Side-chain edits in a minibinder against acyl carrier protein 1

The binder covered a mostly helical face of acyl carrier protein 1, where a short strip of hydrophobic side chains lies among aspartates and glutamates, along with parts of the adjoining loops.

Target sequence: MDNIEQRVKKIVAEQLGVAEADIKNESSFVNDLGADSLDTVELVMALEDEFGMEIPDEEAEKITTVQQAIDYARANVKA

Starting binder, 74 residues in three helices: MTKVARLMLMALQKKLEEDYEEYKNSPEREAVVRGFYDDIEDAVRRMRKFGESEETVEEVKDRLEEFVEELASQ

Folding the sequences together gives this model.
């Protein structure tokens, strides 16, 4: 597990109140981890802060699983 | 409008529309619509916690209430 994956899972655990051990890369924030629609907004803001990135509205809307958040962060943390 | 406010508006409108579509022809319709106003108040509380101005909060709240009224008219 690389550093970005671990950082994303830690943020997800903190924001959604779930144990990191219960988080799978394919987990859906809403369907699997108990997030409501507004929790996902707060999660996006926390991801931006952690990785020093800005997620466009259209891209934020597409980030619905843990893997999608990891993929976005990997693509943007080096830019 | 700030990013938090835009995303809250977008996310809640999508949820409200999906919920309304599911229940619009059911006997629970009126109770579901009443719950939308609770959802709006929750979004208001979250935006205030993020430090949004009262002007922004009221603008988003007004847009969401208008959206609910438009949905319920269908």
């Amino acid at each position: 597990m690389d550093n970005i994956e671990q950082r994303v899972k830690k943020i997800v655990a903190e924001q959604l109140g779930v144990a990191e051990a219960d988080i799978k890369n394919e987990s859906s924030f809403v369907n699997d981890l108990g997030a409501d629609s507004l929790d996902t907004v707060e999660l996006v803001m926390a991801l931006e802060d952690e990785f020093g990135m800005e997620i466009p509205d259209e891209e934020a809307e597409k980030i619905t699983t843990v893997q999608q958040a990891i993929d976005y962060a990997r693509a943007n943390v080096k830019a | 409008m700030t990013k938090v406010a835009r995303l809250m508006l977008m996310a809640l409108q999508k949820k409200l529309e999906e919920d309304y579509e599911e229940y619009k022809n059911s006997p629970e319709r009126e109770a579901v619509v009443r719950g939308f106003y609770d959802d709006i108040e929750d979004a208001v509380r979250r935006m205030r916690k993020f430090g949004e101005s009262e002007e922004t909060v009221e603008e988003v709240k007004d847009r969401l209430e208008e959206f609910v009224e438009e949905l319920a008219s269908q």

All structures and changes in binding described here were computed, and none was measured.

At the start, Val4, Leu7 and Met8 on the binder's first helix covered the target's strip of Leu38, Val41 and Met45. Beside them, Lys3 and Arg6 formed salt bridges with target Glu48 and Asp57, respectively. From the binder's second helix, Arg46 reached target Asp36, Asp39 and Glu42.

The first variant, R6T with K15I and R46S, appeared to impair predicted binding severely. It could not be placed reliably on the target, so only the old contacts offered clues. Binder Lys15 had merely grazed target Ser37, but both arginines had made salt bridges that short, neutral threonine and serine cannot form, which was the likelier cost.

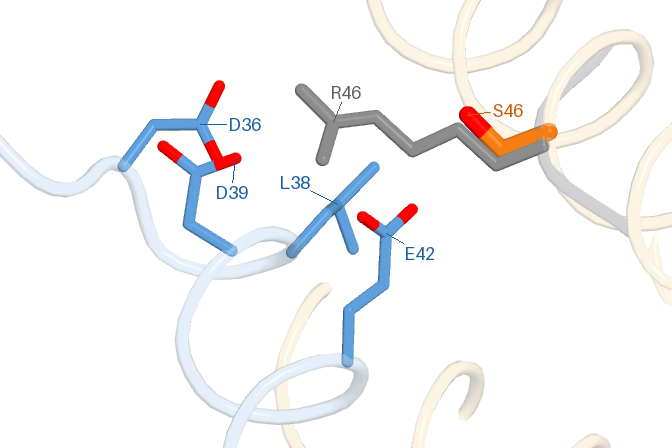
R46S overlaid on the earlier pose, with the old side chain gray, the new one orange, and target Asp36, Leu38, Asp39 and Glu42 blue. These views use one predicted model apiece and draw its polar contacts as dashes; the text follows the consensus of the predictions, so the two can differ.

Once K3M, M8L and R46Q were made, the binder was expected to grip far more loosely than the starting design. No convincing complex emerged. Leucine kept position 8 hydrophobic, so suspicion fell on the other edits, which removed the positive charges facing target Glu48 and the acidic cluster around Asp39.

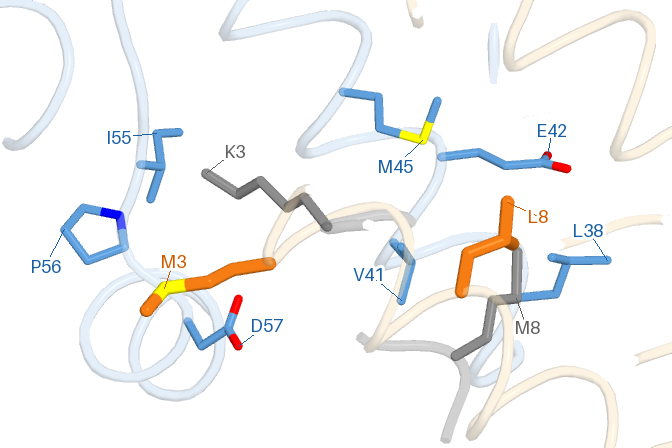
K3M and M8L near target Leu38, Val41, Met45 and Ile55.

With V4F, L7R and A72V, modelled affinity seemed higher than at the start, and this became the working design. Binder Val4 had touched only target Met45, whereas the phenylalanine ring also reached Val41 and Glu42. Binder Arg7 gave up leucine's contact with target Ala60 but lay against Val41 and Met45, formed salt bridges with Glu48 and Asp57, and hydrogen-bonded to the Ile55 backbone. Arginine plausibly suited this boundary because its stem can cover hydrophobic surface while its tip reaches acids. On the binder, Lys3 lost its own bond to that backbone, Ala11 left target Ser37, and position 72 stayed out of contact.

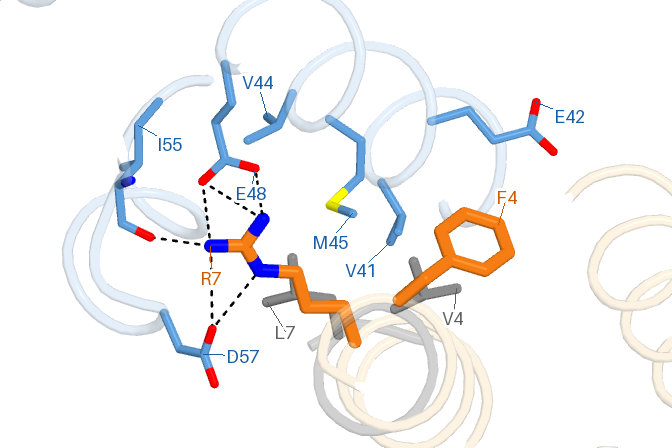
L7R and V4F with target Val41, Glu42, Met45, Glu48, Ile55 and Asp57.

Combining K3F, R7L and R46L appeared to weaken computed binding greatly relative to the working design. The binder found no dependable placement. Every edit replaced a salt-bridging residue with a hydrophobic one, probably a poor trade on so acidic a surface.

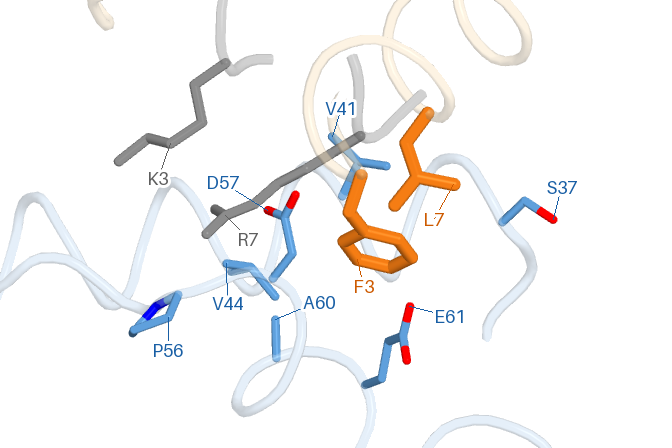
R7L and K3F near target Val41, Val44, Asp57 and Ala60.

After F4V, R7L and R63M, the predicted grip was looser than the working design's. Binder Val4 again reached only target Met45, and binder Leu7 rested on target Val41 and Asp57 without salt bridges. Binder Lys3 regained its bond to target Ile55, apparently too little compensation. Position 63 made no lasting contact, which pointed to the two reversions as the cause.

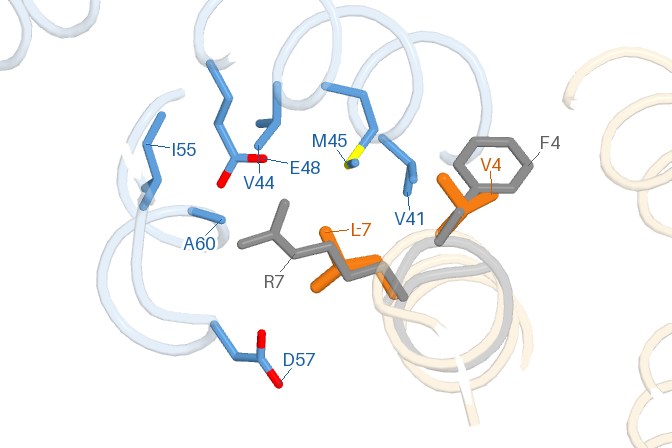
R7L and F4V with target Val41, Met45, Glu48 and Asp57.

The R6Q, R7Q and L12N variant seemed far lower in predicted affinity, and its bound position was uncertain. Glutamine can form hydrogen bonds but lacks the charge that both arginines had offered target Asp57. Binder Leu12 had only brushed target Leu38, making it the weaker suspect.

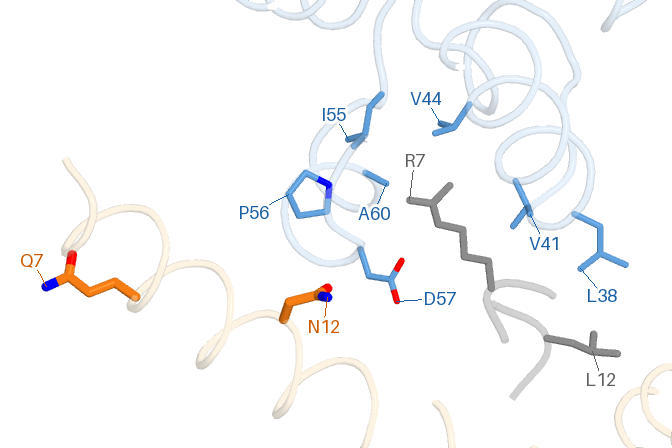
R7Q and L12N overlaid on the earlier pose, near target Leu38, Val41, Ile55 and Asp57.

Together, M8R, L12F and F50A appeared to damage modelled binding badly. There was no trustworthy structure to inspect. Binder Leu12 and Phe50 had been marginal contacts, but Met8 had covered target Leu38 and Val41. A charge on that hydrophobic spot may have been unwelcome, even on an acidic target.

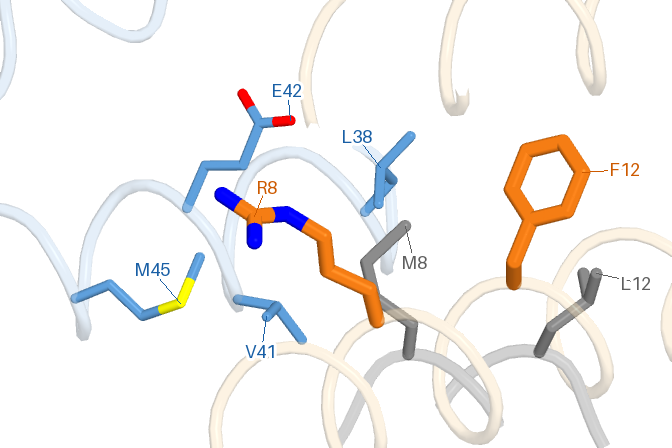
M8R and L12F near target Leu38, Val41, Glu42 and Met45.

With F4I, D42Y and R46K in place, the binder was expected to hold much more loosely. Binder Tyr42 looked helpful, replacing a like-charge approach to target Asp36 with a hydrogen bond and packing. However, binder Ile4 reached only target Met45, and binder Lys46 kept bridges to target Asp39 and Glu42 but missed Asp36. Losing the ring and arginine's broad tip may have outweighed any gain.

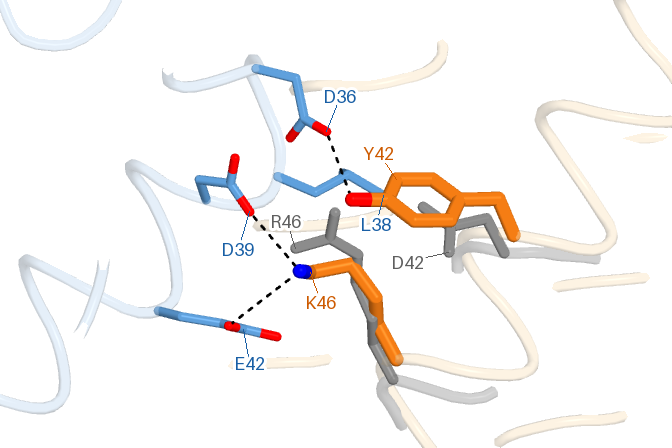
R46K and D42Y with target Asp36, Leu38, Asp39 and Glu42.

For K3R, R7Y and M8D, computed affinity seemed far below the working design's. No reliable arrangement was found. Tyrosine could not replace the salt bridges of binder Arg7, and aspartate brought a negative charge to a hydrophobic spot ringed by acids, so either could have been responsible.

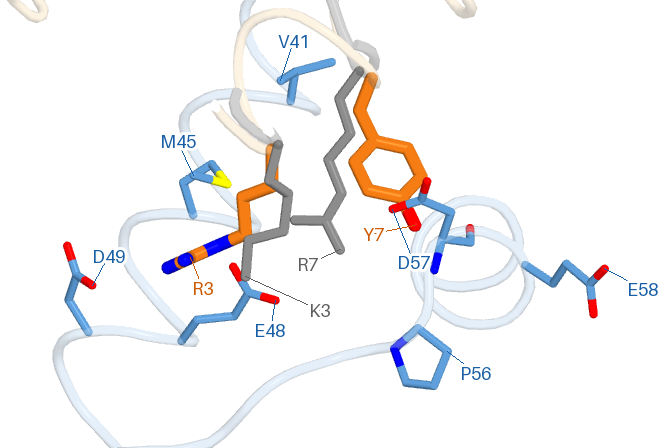
R7Y and K3R overlaid on the earlier pose, near target Val41, Met45, Glu48 and Asp57.

The edits M8I, R29Y and F50Y appeared to improve predicted binding, and all three joined the working design. The contacts did not explain why. Binder Ile8 covered target Leu38 and Val41 as methionine had, binder Tyr50 only skimmed target Met45, and position 29 stayed clear. The less flexible isoleucine might pay less to settle into place, but no variant isolated that edit.

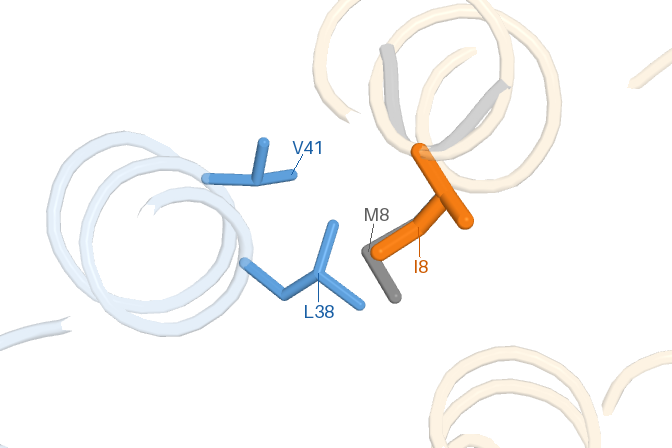
M8I with target Leu38 and Val41.

Once R7L, I8M and P27G were made, the modelled grip was far looser than the new working design's. Binder Met8 kept the same partners, and loop position 27 had none. The clearest loss was at position 7, whose links to target Glu48, Asp57 and the Ile55 backbone gave way to simple packing, although binder Lys3 again took over the backbone bond.

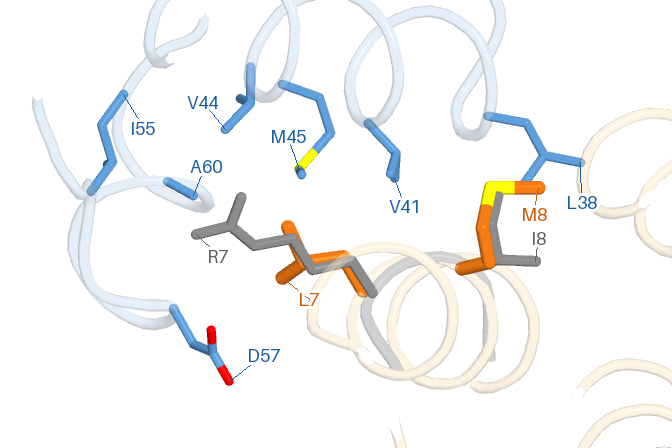
R7L and I8M with target Leu38, Val41, Ile55 and Asp57.

The K3R, D19Q and S53D variant seemed about equal in predicted affinity and was not carried forward. Binder Arg3 preserved the bridge to target Glu48 while shifting its packing from Met45 to Glu54, suggesting that either positive residue could serve. The other two positions lay outside the interface.

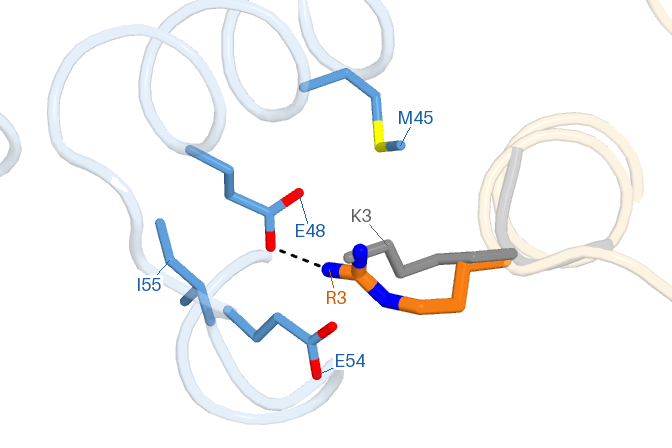
K3R with target Met45, Glu48, Glu54 and Ile55.

Introducing F4H, I8T and M10F appeared to impair computed binding. Binder His4 retained only target Met45, and binder Thr8 only target Leu38, so both let go of Val41. Binder Arg7 also slipped off target Met45, and Phe10 found no steady partner. The smaller, more polar side chains probably covered the strip less well.

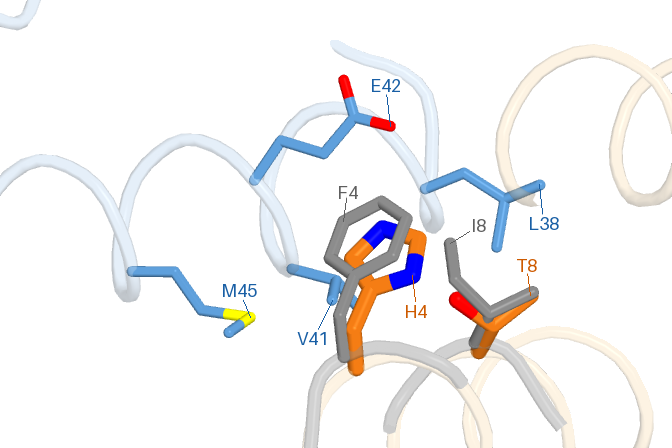
F4H and I8T with target Leu38, Val41, Glu42 and Met45.

After R6E, I8V and Y50F, the binder was predicted to grip more loosely. Glutamate at position 6 lost the bridge to target Asp57, whose charge it shares, and valine, one carbon short of isoleucine, scarcely reached target Leu38 and Val41. Binder position 50 remained peripheral.

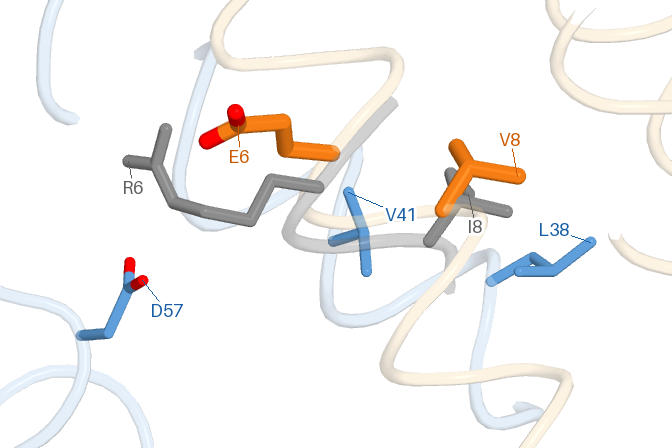
I8V and R6E with target Leu38, Val41 and Asp57.

With F4A, I8M and M47L, modelled affinity seemed much lower. Binder Ala4 touched only target Met45, and binder Lys3 and Arg7 both lost their packing there, hinting that the ring had helped position its neighbours. New contacts from binder Met8 to target Glu42 and from binder Tyr50 to target Met45 apparently fell short. Position 47 made no stable contact.

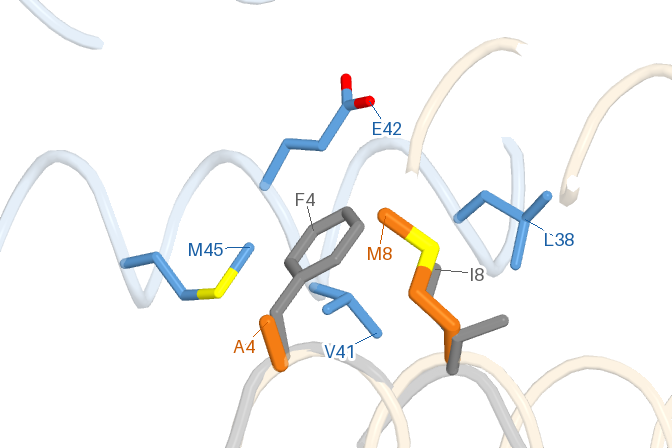
I8M and F4A with target Leu38, Val41, Glu42 and Met45.

The combination of F4Y, R6I and A43K appeared to reduce predicted binding sharply. Without a credible complex, the cause stayed open. Isoleucine could not keep the bridge to target Asp57, tyrosine added a hydroxyl to a well-packed ring, and lysine might have crowded target Leu38.

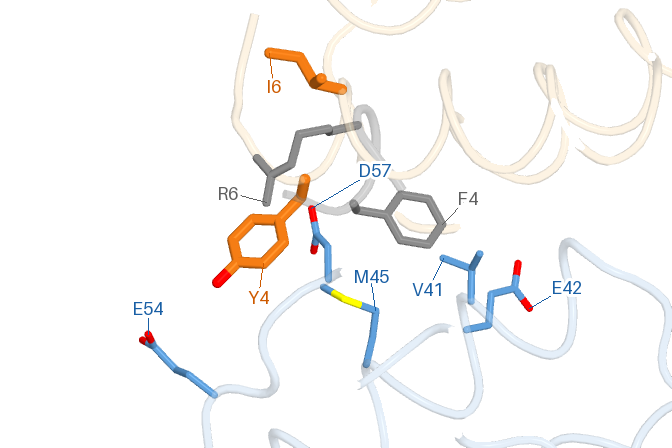
F4Y and R6I overlaid on the earlier pose, near target Val41, Glu42, Met45 and Asp57.

Once R6G, M10F and D42T were made, the expected grip was far looser. Binder Thr42 removed the like charge near target Asp36, and binder Phe10 gained contact with target Glu61. Glycine, however, lost the bridge to target Asp57 and tends to destabilize helices, which may have mattered more.

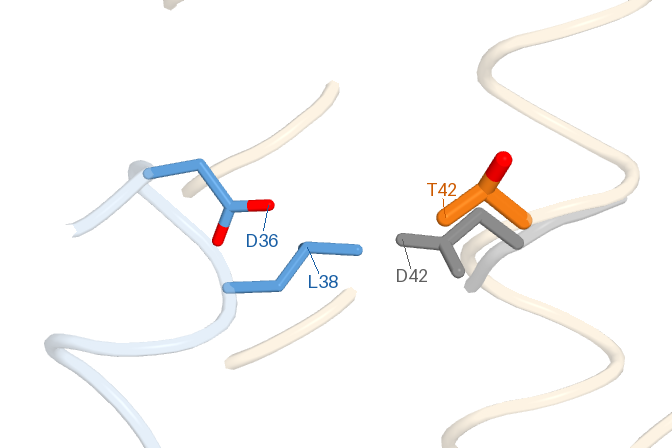
D42T with target Asp36 and Leu38.

The best design overall carried V4F, L7R, M8I, R29Y, F50Y and A72V. It was predicted to bind far better than the start, with a confidently modelled interface.

Final sequence: MTKFARRILMALQKKLEEDYEEYKNSPEYEAVVRGFYDDIEDAVRRMRKYGESEETVEEVKDRLEEFVEELVSQ

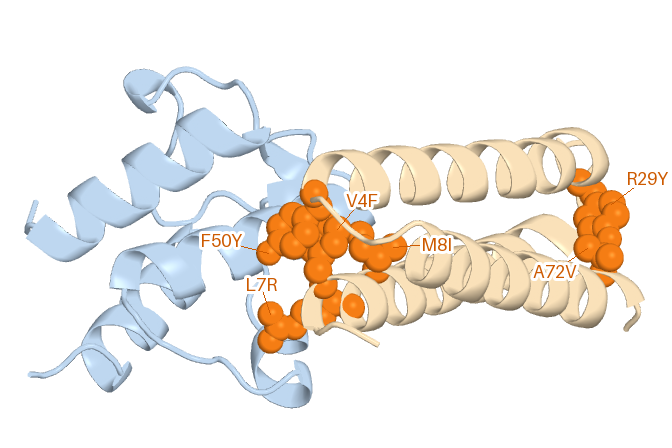
The final complex, with the target pale blue, the binder pale orange, and side chains that differ from the start as orange spheres.

The predictions favored a hydrophobic centre bordered by positive charge, though edits always came in groups, so each preference was an inference. On the binder, that meant phenylalanine at 4 and isoleucine at 8 to cover the target's strip, and arginine at 7 to span from that strip to target Glu48 and Asp57. Around them, the predictions favored lysine or arginine at 3 for target Glu48, arginine at 6 for target Asp57, and arginine at 46 for target Asp36, Asp39 and Glu42. They disfavored variants that removed those charges, put smaller or more polar residues at 4 or 8, or placed either charge at 8.